Design review of a minibinder against a DUF2247 domain-containing protein

The target was a DUF2247 domain-containing protein from Alteromonas.

Target sequence: MELRLCYKTYPFKMNLAAMRQFKTKTNKDLWFTLVSFLETYIANQSKPTITLMRALYQCVDFETASEAFHALVKQGDSSIELEQIQDAMFRVGWRPVEDEDSEFIQPWPLILVDVANEIDQEFRATVSDIKKKEQTG

Starting binder sequence: SRRYKEAYKWAIELAKENPGNADILTAVAMLLEIFQLLDRAEEDPEAAERAEELREELREFIEEYLQDFPEAAKRLLDVLNN

This is the structural model for those sequences.
Amino acid sequence: MELRLCYKTYPFKMNLAAMRQFKTKTNKDLWFTLVSFLETYIANQSKPTITLMRALYQCVDFETASEAFHALVKQGDSSIELEQIQDAMFRVGWRPVEDEDSEFIQPWPLILVDVANEIDQEFRATVSDIKKKEQTG
Amino acid sequence: SRRYKEAYKWAIELAKENPGNADILTAVAMLLEIFQLLDRAEEDPEAAERAEELREELREFIEEYLQDFPEAAKRLLDVLNN
């Protein structure tokens, strides 16, 4: 799985090591943090965009979100430092690229929604495979 | 444009100075979204319409929620009106 902060793409994984790192740094549960954030998005996704964004920023603060991103990204690339993540989280806007690939850069709460959704989808796929095995097996 | 590049830099610094303030972060995020839509507005009439809609929403938000930051609110409004 990959996430994009600003114009840079980072590999990430959800595993016990990520959960342990996040718990050590924040004294919070990574899974619960991501699920609660995704639920906040779902509850507000049909509201005006500004109302949605305010709700997301109120749900998880910058410091906690940066530790969530860092814990996940470090599983795919152990060289990534928290400061790199925090710097990238504030960079938004178009960036011209030489290959004409102009990408729309989203605020970090929408990126965290995408990350939470990918992790939830992976969990749901795992549960579905278990149910199929029980049905056939 | 060059005007939007100066506003981008300032808005990002404002957000960095207020990482725990959901209202400032919301206003900055919406301003930057408007700039990204305006960059596409000549090619995409829907982006132009969306930018105008967000501009009005952000103006009302700034006036209602950023009263404790009058200098930032004034500058954000000045950027929105240009």
């Amino acid at each position: 799985m990959e996430l994009r902060l600003c114009y840079k793409t980072y590999p990430f994984k959800m595993n016990l090591a990520a959960m342990r790192q996040f718990k050590t740094k924040t004294n919070k549960d990574l899974w619960f943090t991501l699920v609660s954030f995704l639920e906040t998005y779902i509850a507000n996704q049909s509201k005006p965009t500004i109302t949605l964004m305010r709700a997301l920023y109120q749900c998880v603060d910058f410091e906690t979100a940066s530790e969530a991103f860092h814990a996940l990204v470090k599983q795919g690339d152990s060289s990534i430092e928290l400061e790199q993540i925090q710097d990238a989280m504030f960079r938004v806007g178009w960036r011209p690229v030489e290959d004409e690939d102009s990408e729309f850069i989203q605020p970090w709460p929408l990126i965290l929604v995408d990350v939470a959704n990918e992790i939830d989808q992976e969990f749901r796929a795992t549960v579905s495979d278990i149910k199929k095995k029980e049905q056939t097996g | 444009s060059r005007r939007y590049k100066e506003a981008y830099k300032w808005a990002i610094e404002l957000a960095k100075e207020n990482p725990g303030n959901a209202d400032i972060l919301t206003a900055v995020a919406m301003l930057l979204e408007i700039f990204q839509l305006l960059d596409r507005a000549e090619e995409d009439p829907e982006a132009a319409e969306r930018a105008e809609e967000l501009r009005e929403e952000l103006r009302e938000f700034i006036e209602e929620y950023l009263q404790d930051f009058p200098e930032a609110a004034k500058r954000l409004l000045d950027v929105l009106n240009n």

All structures here were modeled, so every effect on binding is a prediction rather than a measurement.

The first variant, A22→E + F61→S in the binder, came out far behind the starting design in the prediction. A22, on helix 2, had rested against target Y57 and Q58, while F61, on helix 3, had covered target I50 and R54. The variant could not be placed reliably. A crowded glutamate or the missing aromatic ring could have been responsible.

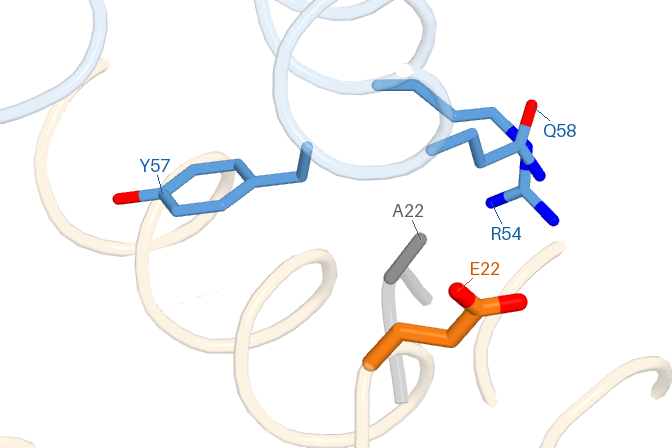
A22→E beside target R54, Y57 and Q58, with the old side chain gray, the new one orange and target residues blue. Only one of the repeated predictions is pictured each time, with dashes for its possible hydrogen bonds; the discussion ignores those that don't recur across predictions.

With A22→G + T26→S + Q36→H, predicted affinity fell steeply. T26 had sat among target I50, M53 and R54, and Q36 had met target G93 and F104. No dependable complex emerged. Glycine and serine each removed a methyl group from helix 2, which may have loosened its fit.

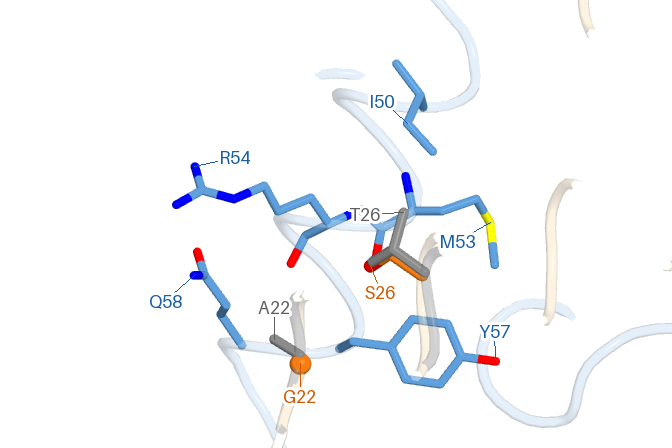
T26→S and A22→G near target I50, M53, R54, Y57 and Q58.

A15→I + P19→Q + L32→W was computed to be strongly unfavorable. A15 on helix 1 and P19 in the following loop had both touched target F90, and L32 on helix 2 had touched target V92. The binding mode became uncertain, possibly because positions 15 and 32 lacked room for larger side chains.

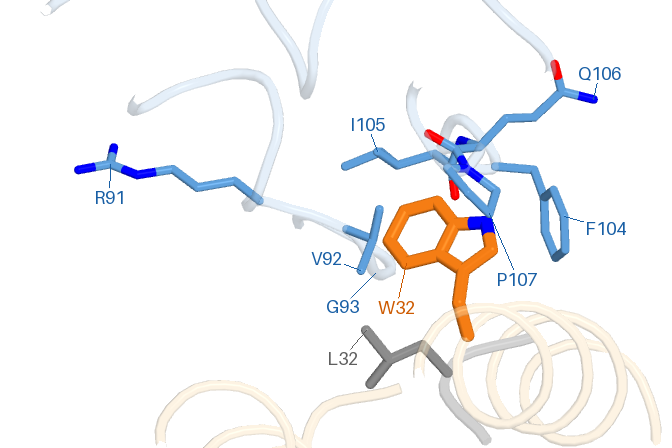
L32→W laid onto the earlier design's pose, near target V92, G93, F104 and P107.

Predicted affinity was lower for T26→M + Q36→W + R40→W, all on helix 2. Both tryptophans reached target E103 and F104, but the binder shifted. M26 left target I50 and met target Y57 and W94, while binder M30 lost target T49 and I50. The new aromatic contacts apparently did not make up for the displacement.

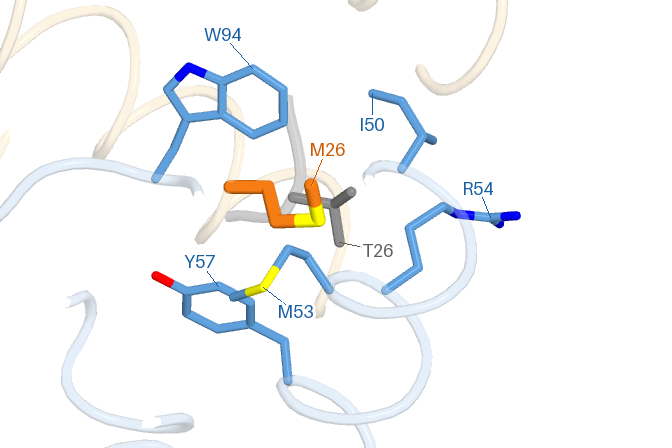
T26→M among target I50, M53, R54, Y57 and W94.

The single substitution L25→I was predicted to diminish binding greatly. Leucine on helix 2 had lain against target Y57, and its isomer left the binder without a trustworthy placement. Isoleucine branches next to the backbone, so the likely problem was shape or a weaker preference for the helix.

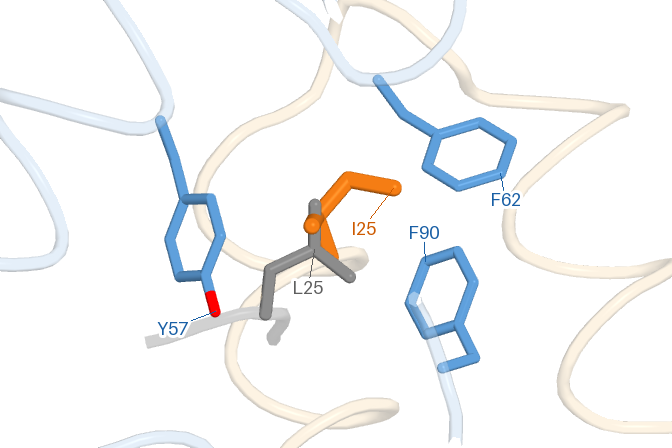
L25→I near target Y57, F62 and F90.

A29→S + E33→M, on helix 2, came out ahead in the prediction. Serine kept alanine's contacts with target Y57 and P107 and added a hydrogen bond to that tyrosine. E33 had only grazed target F104, whereas methionine settled against target P107, a suitable nonpolar partner. Either substitution could have contributed, and both were carried into the new baseline.

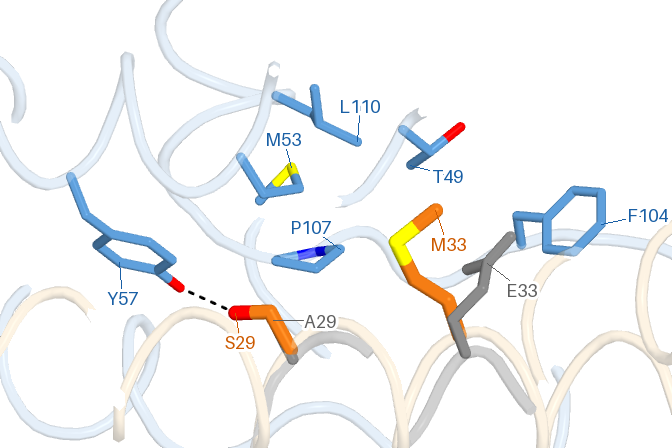
A29→S and E33→M near target M53, Y57, F104 and P107.

Against that baseline, predicted affinity fell with L54→F + F61→W on helix 3. The larger rings kept the same partners, target T49 for F54 and target I50 and R54 for W61. However, binder R50 lost its hydrogen bond to target T49, and binder E57 lost target P48, suggesting that the bulk disturbed neighboring contacts.

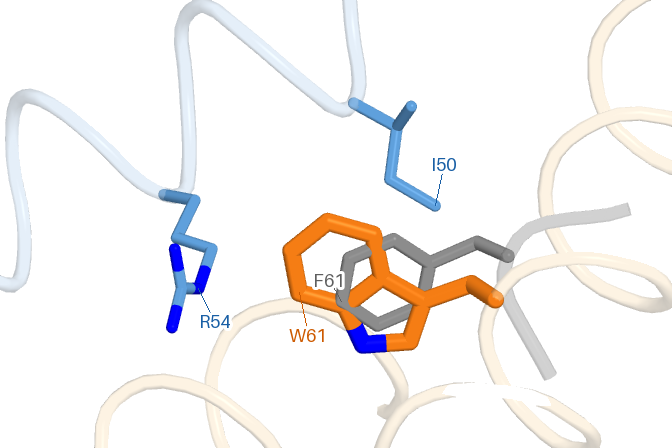
F61→W beside target I50 and R54.

A22→N + D23→E + S29→L finished far behind the baseline in the prediction. D23 had formed a salt bridge with target R54, while A22 and S29 had flanked target Y57. All three side chains grew, and no reliable arrangement was found, perhaps because helix 2 could no longer approach closely.

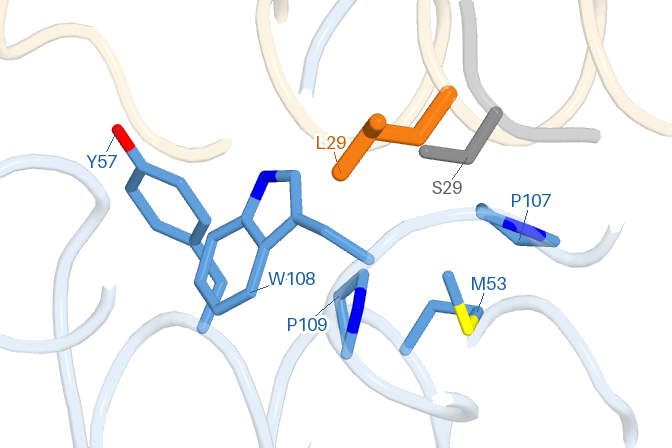
S29→L near target M53, Y57, P107 and W108.

Y8→F left predicted affinity essentially unchanged, and the baseline stood. Removing the hydroxyl on helix 1 eliminated hydrogen bonds to the backbone of target V92 and G93, but the ring still touched both, along with target W94. Those bonds seemed to add little.

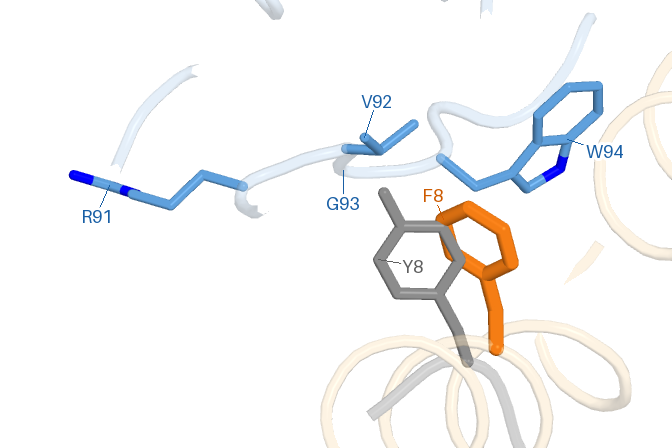
Y8→F beside target R91, V92, G93 and W94.

For L25→I + E57→G, predicted affinity was much lower. I25 still touched target Y57, but glycine gave up the hydrogen bonds from binder E57 to the backbone of target T49 and I50, and may have destabilized helix 3. Since L25→I had already been costly alone, glycine's share was unclear.

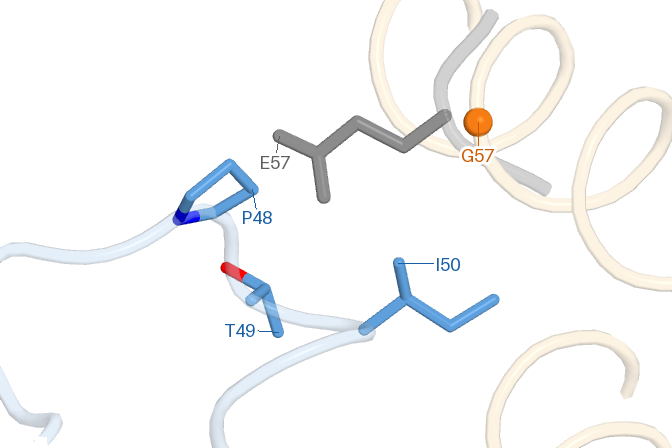
E57→G beside target P48, T49 and I50.

A22→S + L58→D was computed to be highly unfavorable. S22 stayed against target Y57 and D58 against target I50, but binder R50, L54 and E57 all lost interactions with target T49. Replacing a leucine with a charge beside a nonpolar target residue was a plausible cause, although the serine could also have mattered.

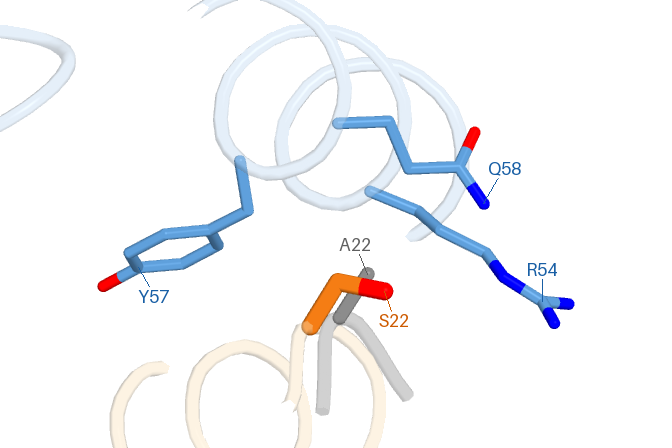
A22→S near target R54, Y57 and Q58.

Q36→M + L37→E + R40→G came out about level in the prediction and was not kept. M36 retained target F104 but lost glutamine's hydrogen bond to the backbone of target I105. Positions 37 and 40 had little or no target contact before or after, which probably explained the tolerance at this end of helix 2.

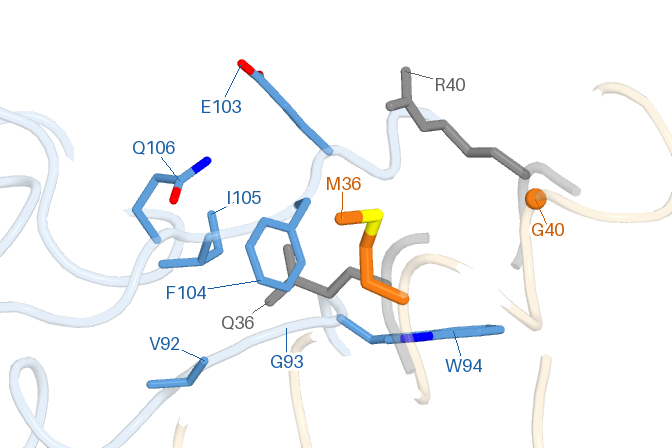
Q36→M and R40→G near target W94, E103, F104 and I105.

Predicted affinity fell sharply with T26→I alone. Isoleucine kept target I50, M53 and R54 and also reached target Y57, but binder A22 and S29 lost their packing against that tyrosine. Exchanging a hydroxyl for a larger nonpolar group may have wedged these neighbors away.

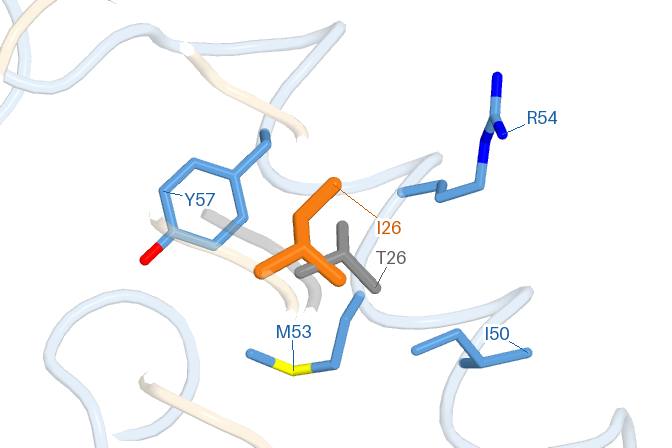
T26→I among target I50, M53, R54 and Y57.

E57→V was predicted to diminish binding. Valine still touched target I50, but lost target P48 and could not reproduce the hydrogen bonds to the backbone of target T49 and I50. This helix 3 position appeared to prefer a longer side chain able to accept hydrogen bonds.

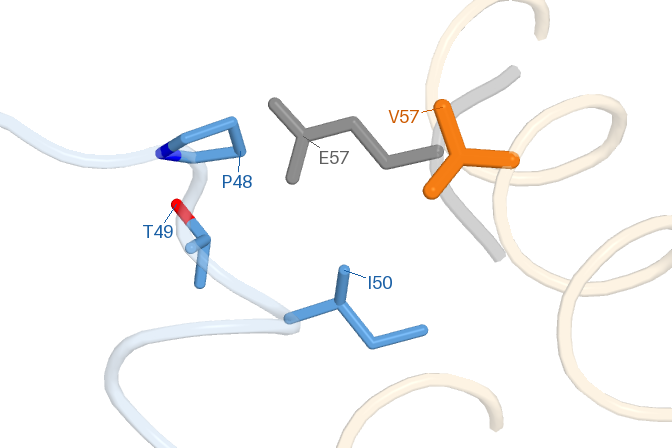
E57→V beside target P48, T49 and I50.

With L25→Q, predicted affinity rose, and the variant became the baseline. Glutamine lay against target Y57 as leucine had, and binder E57 lost target P48, so the contacts did not explain the gain. A flexible side chain without isoleucine's early branch may simply have fitted more easily.

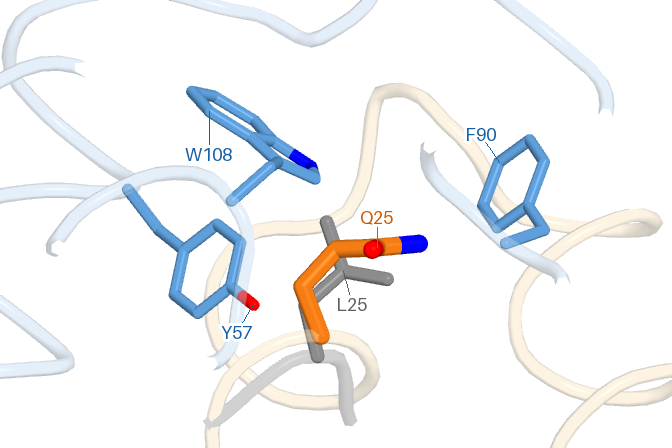
L25→Q near target Y57, F90 and W108.

S29→A + F35→Y made no appreciable difference to predicted affinity and was not carried forward. Alanine still met target Y57 and P107 without serine's hydrogen bond, and neither residue at 35 held a steady target contact. This hinted that M33 had mattered more than S29 in their joint gain, though neither was tested alone.

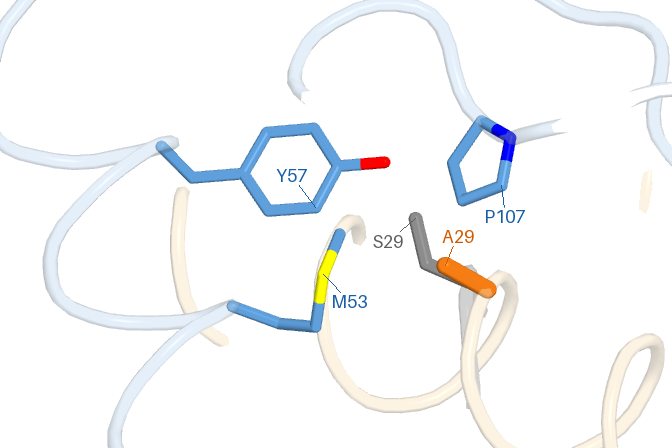
S29→A beside target M53, Y57 and P107.

Y8→L + G20→N + L32→A was predicted to boost binding, and all three substitutions were kept. In the loop, where glycine had made no lasting contact, N20 formed a hydrogen bond to the backbone of target F62. A32 kept target V92 and also met target F104, while L8 gave up target W94 and only brushed target V92 and G93. The new bond or the reduced bulk could have helped.

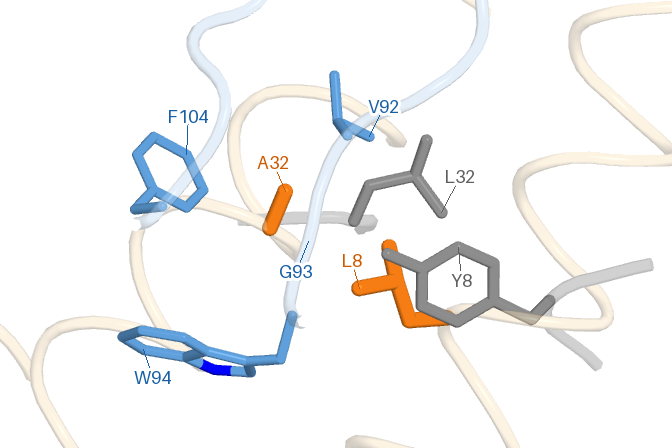
Y8→L and L32→A near target V92, G93, W94 and F104.

L8→F + A15→G + T26→R came out far behind that baseline in the prediction. A15 had touched target F90, and T26 had fitted against target I50 and R54 while hydrogen bonding to the latter's backbone. No credible complex resulted. A long cation beside target R54 and a glycine within helix 1 were both plausible liabilities.

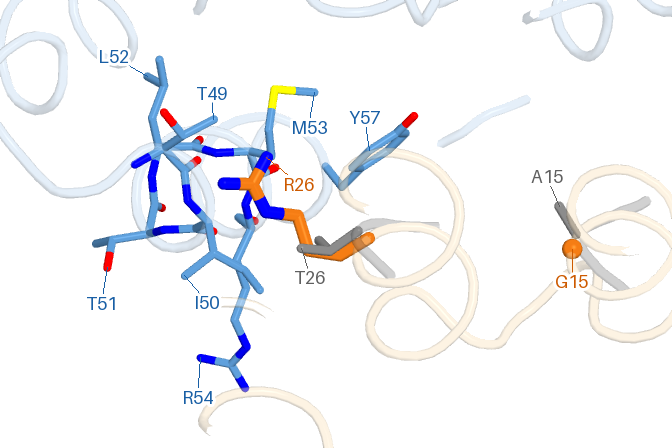
T26→R and A15→G laid onto the earlier design's pose, with target I50, M53, R54 and Y57.

The best design overall carried Y8→L + G20→N + L25→Q + A29→S + L32→A + E33→M. Its predicted affinity was far higher than that of the starting design, and its interface was modeled with confidence.

Final binder sequence: SRRYKEALKWAIELAKENPNNADIQTAVSMLAMIFQLLDRAEEDPEAAERAEELREELREFIEEYLQDFPEAAKRLLDVLNN

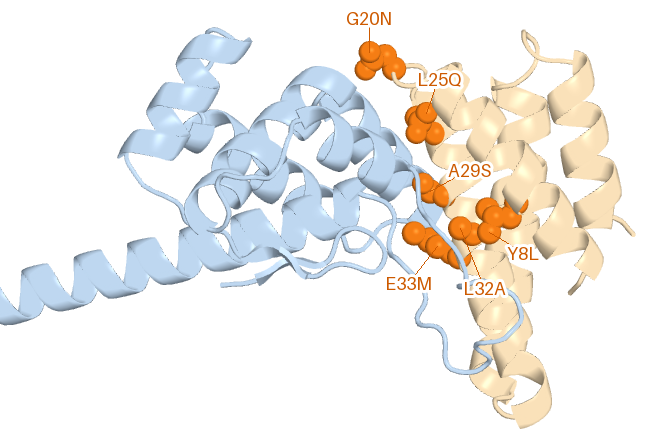
The final complex, with the target pale blue, the binder pale orange and side chains that differ from the start as orange spheres.

The predictions favored a closely fitted helix 2 running across target I50, R54, Y57 and P107. That meant small residues at binder positions 22 and 29, threonine at 26, and D23 paired with target R54. Glutamine was preferred to leucine at 25. Methionine at 33, alanine at 32 and a hydrogen-bonding asparagine at 20 belonged to favorable combinations, though their separate effects remained unknown. On one flank, binder I12, A15, K16 and P19 surrounded target F90. On the other, binder F61 covered target I50 and R54, and binder E57 supplied a hydrogen bond acceptor for the target backbone. Binder positions 8, 35, 36, 37 and 40 tolerated some variation.

The clearest things to avoid in the predictions were isoleucine at binder position 25 or 26 and valine at 57, each unfavorable alone. Combined substitutions also argued, less firmly, against a charge at 22 or 58, glycine at helical contact positions, and extra bulk at 26, 29, 32, 54 or 61.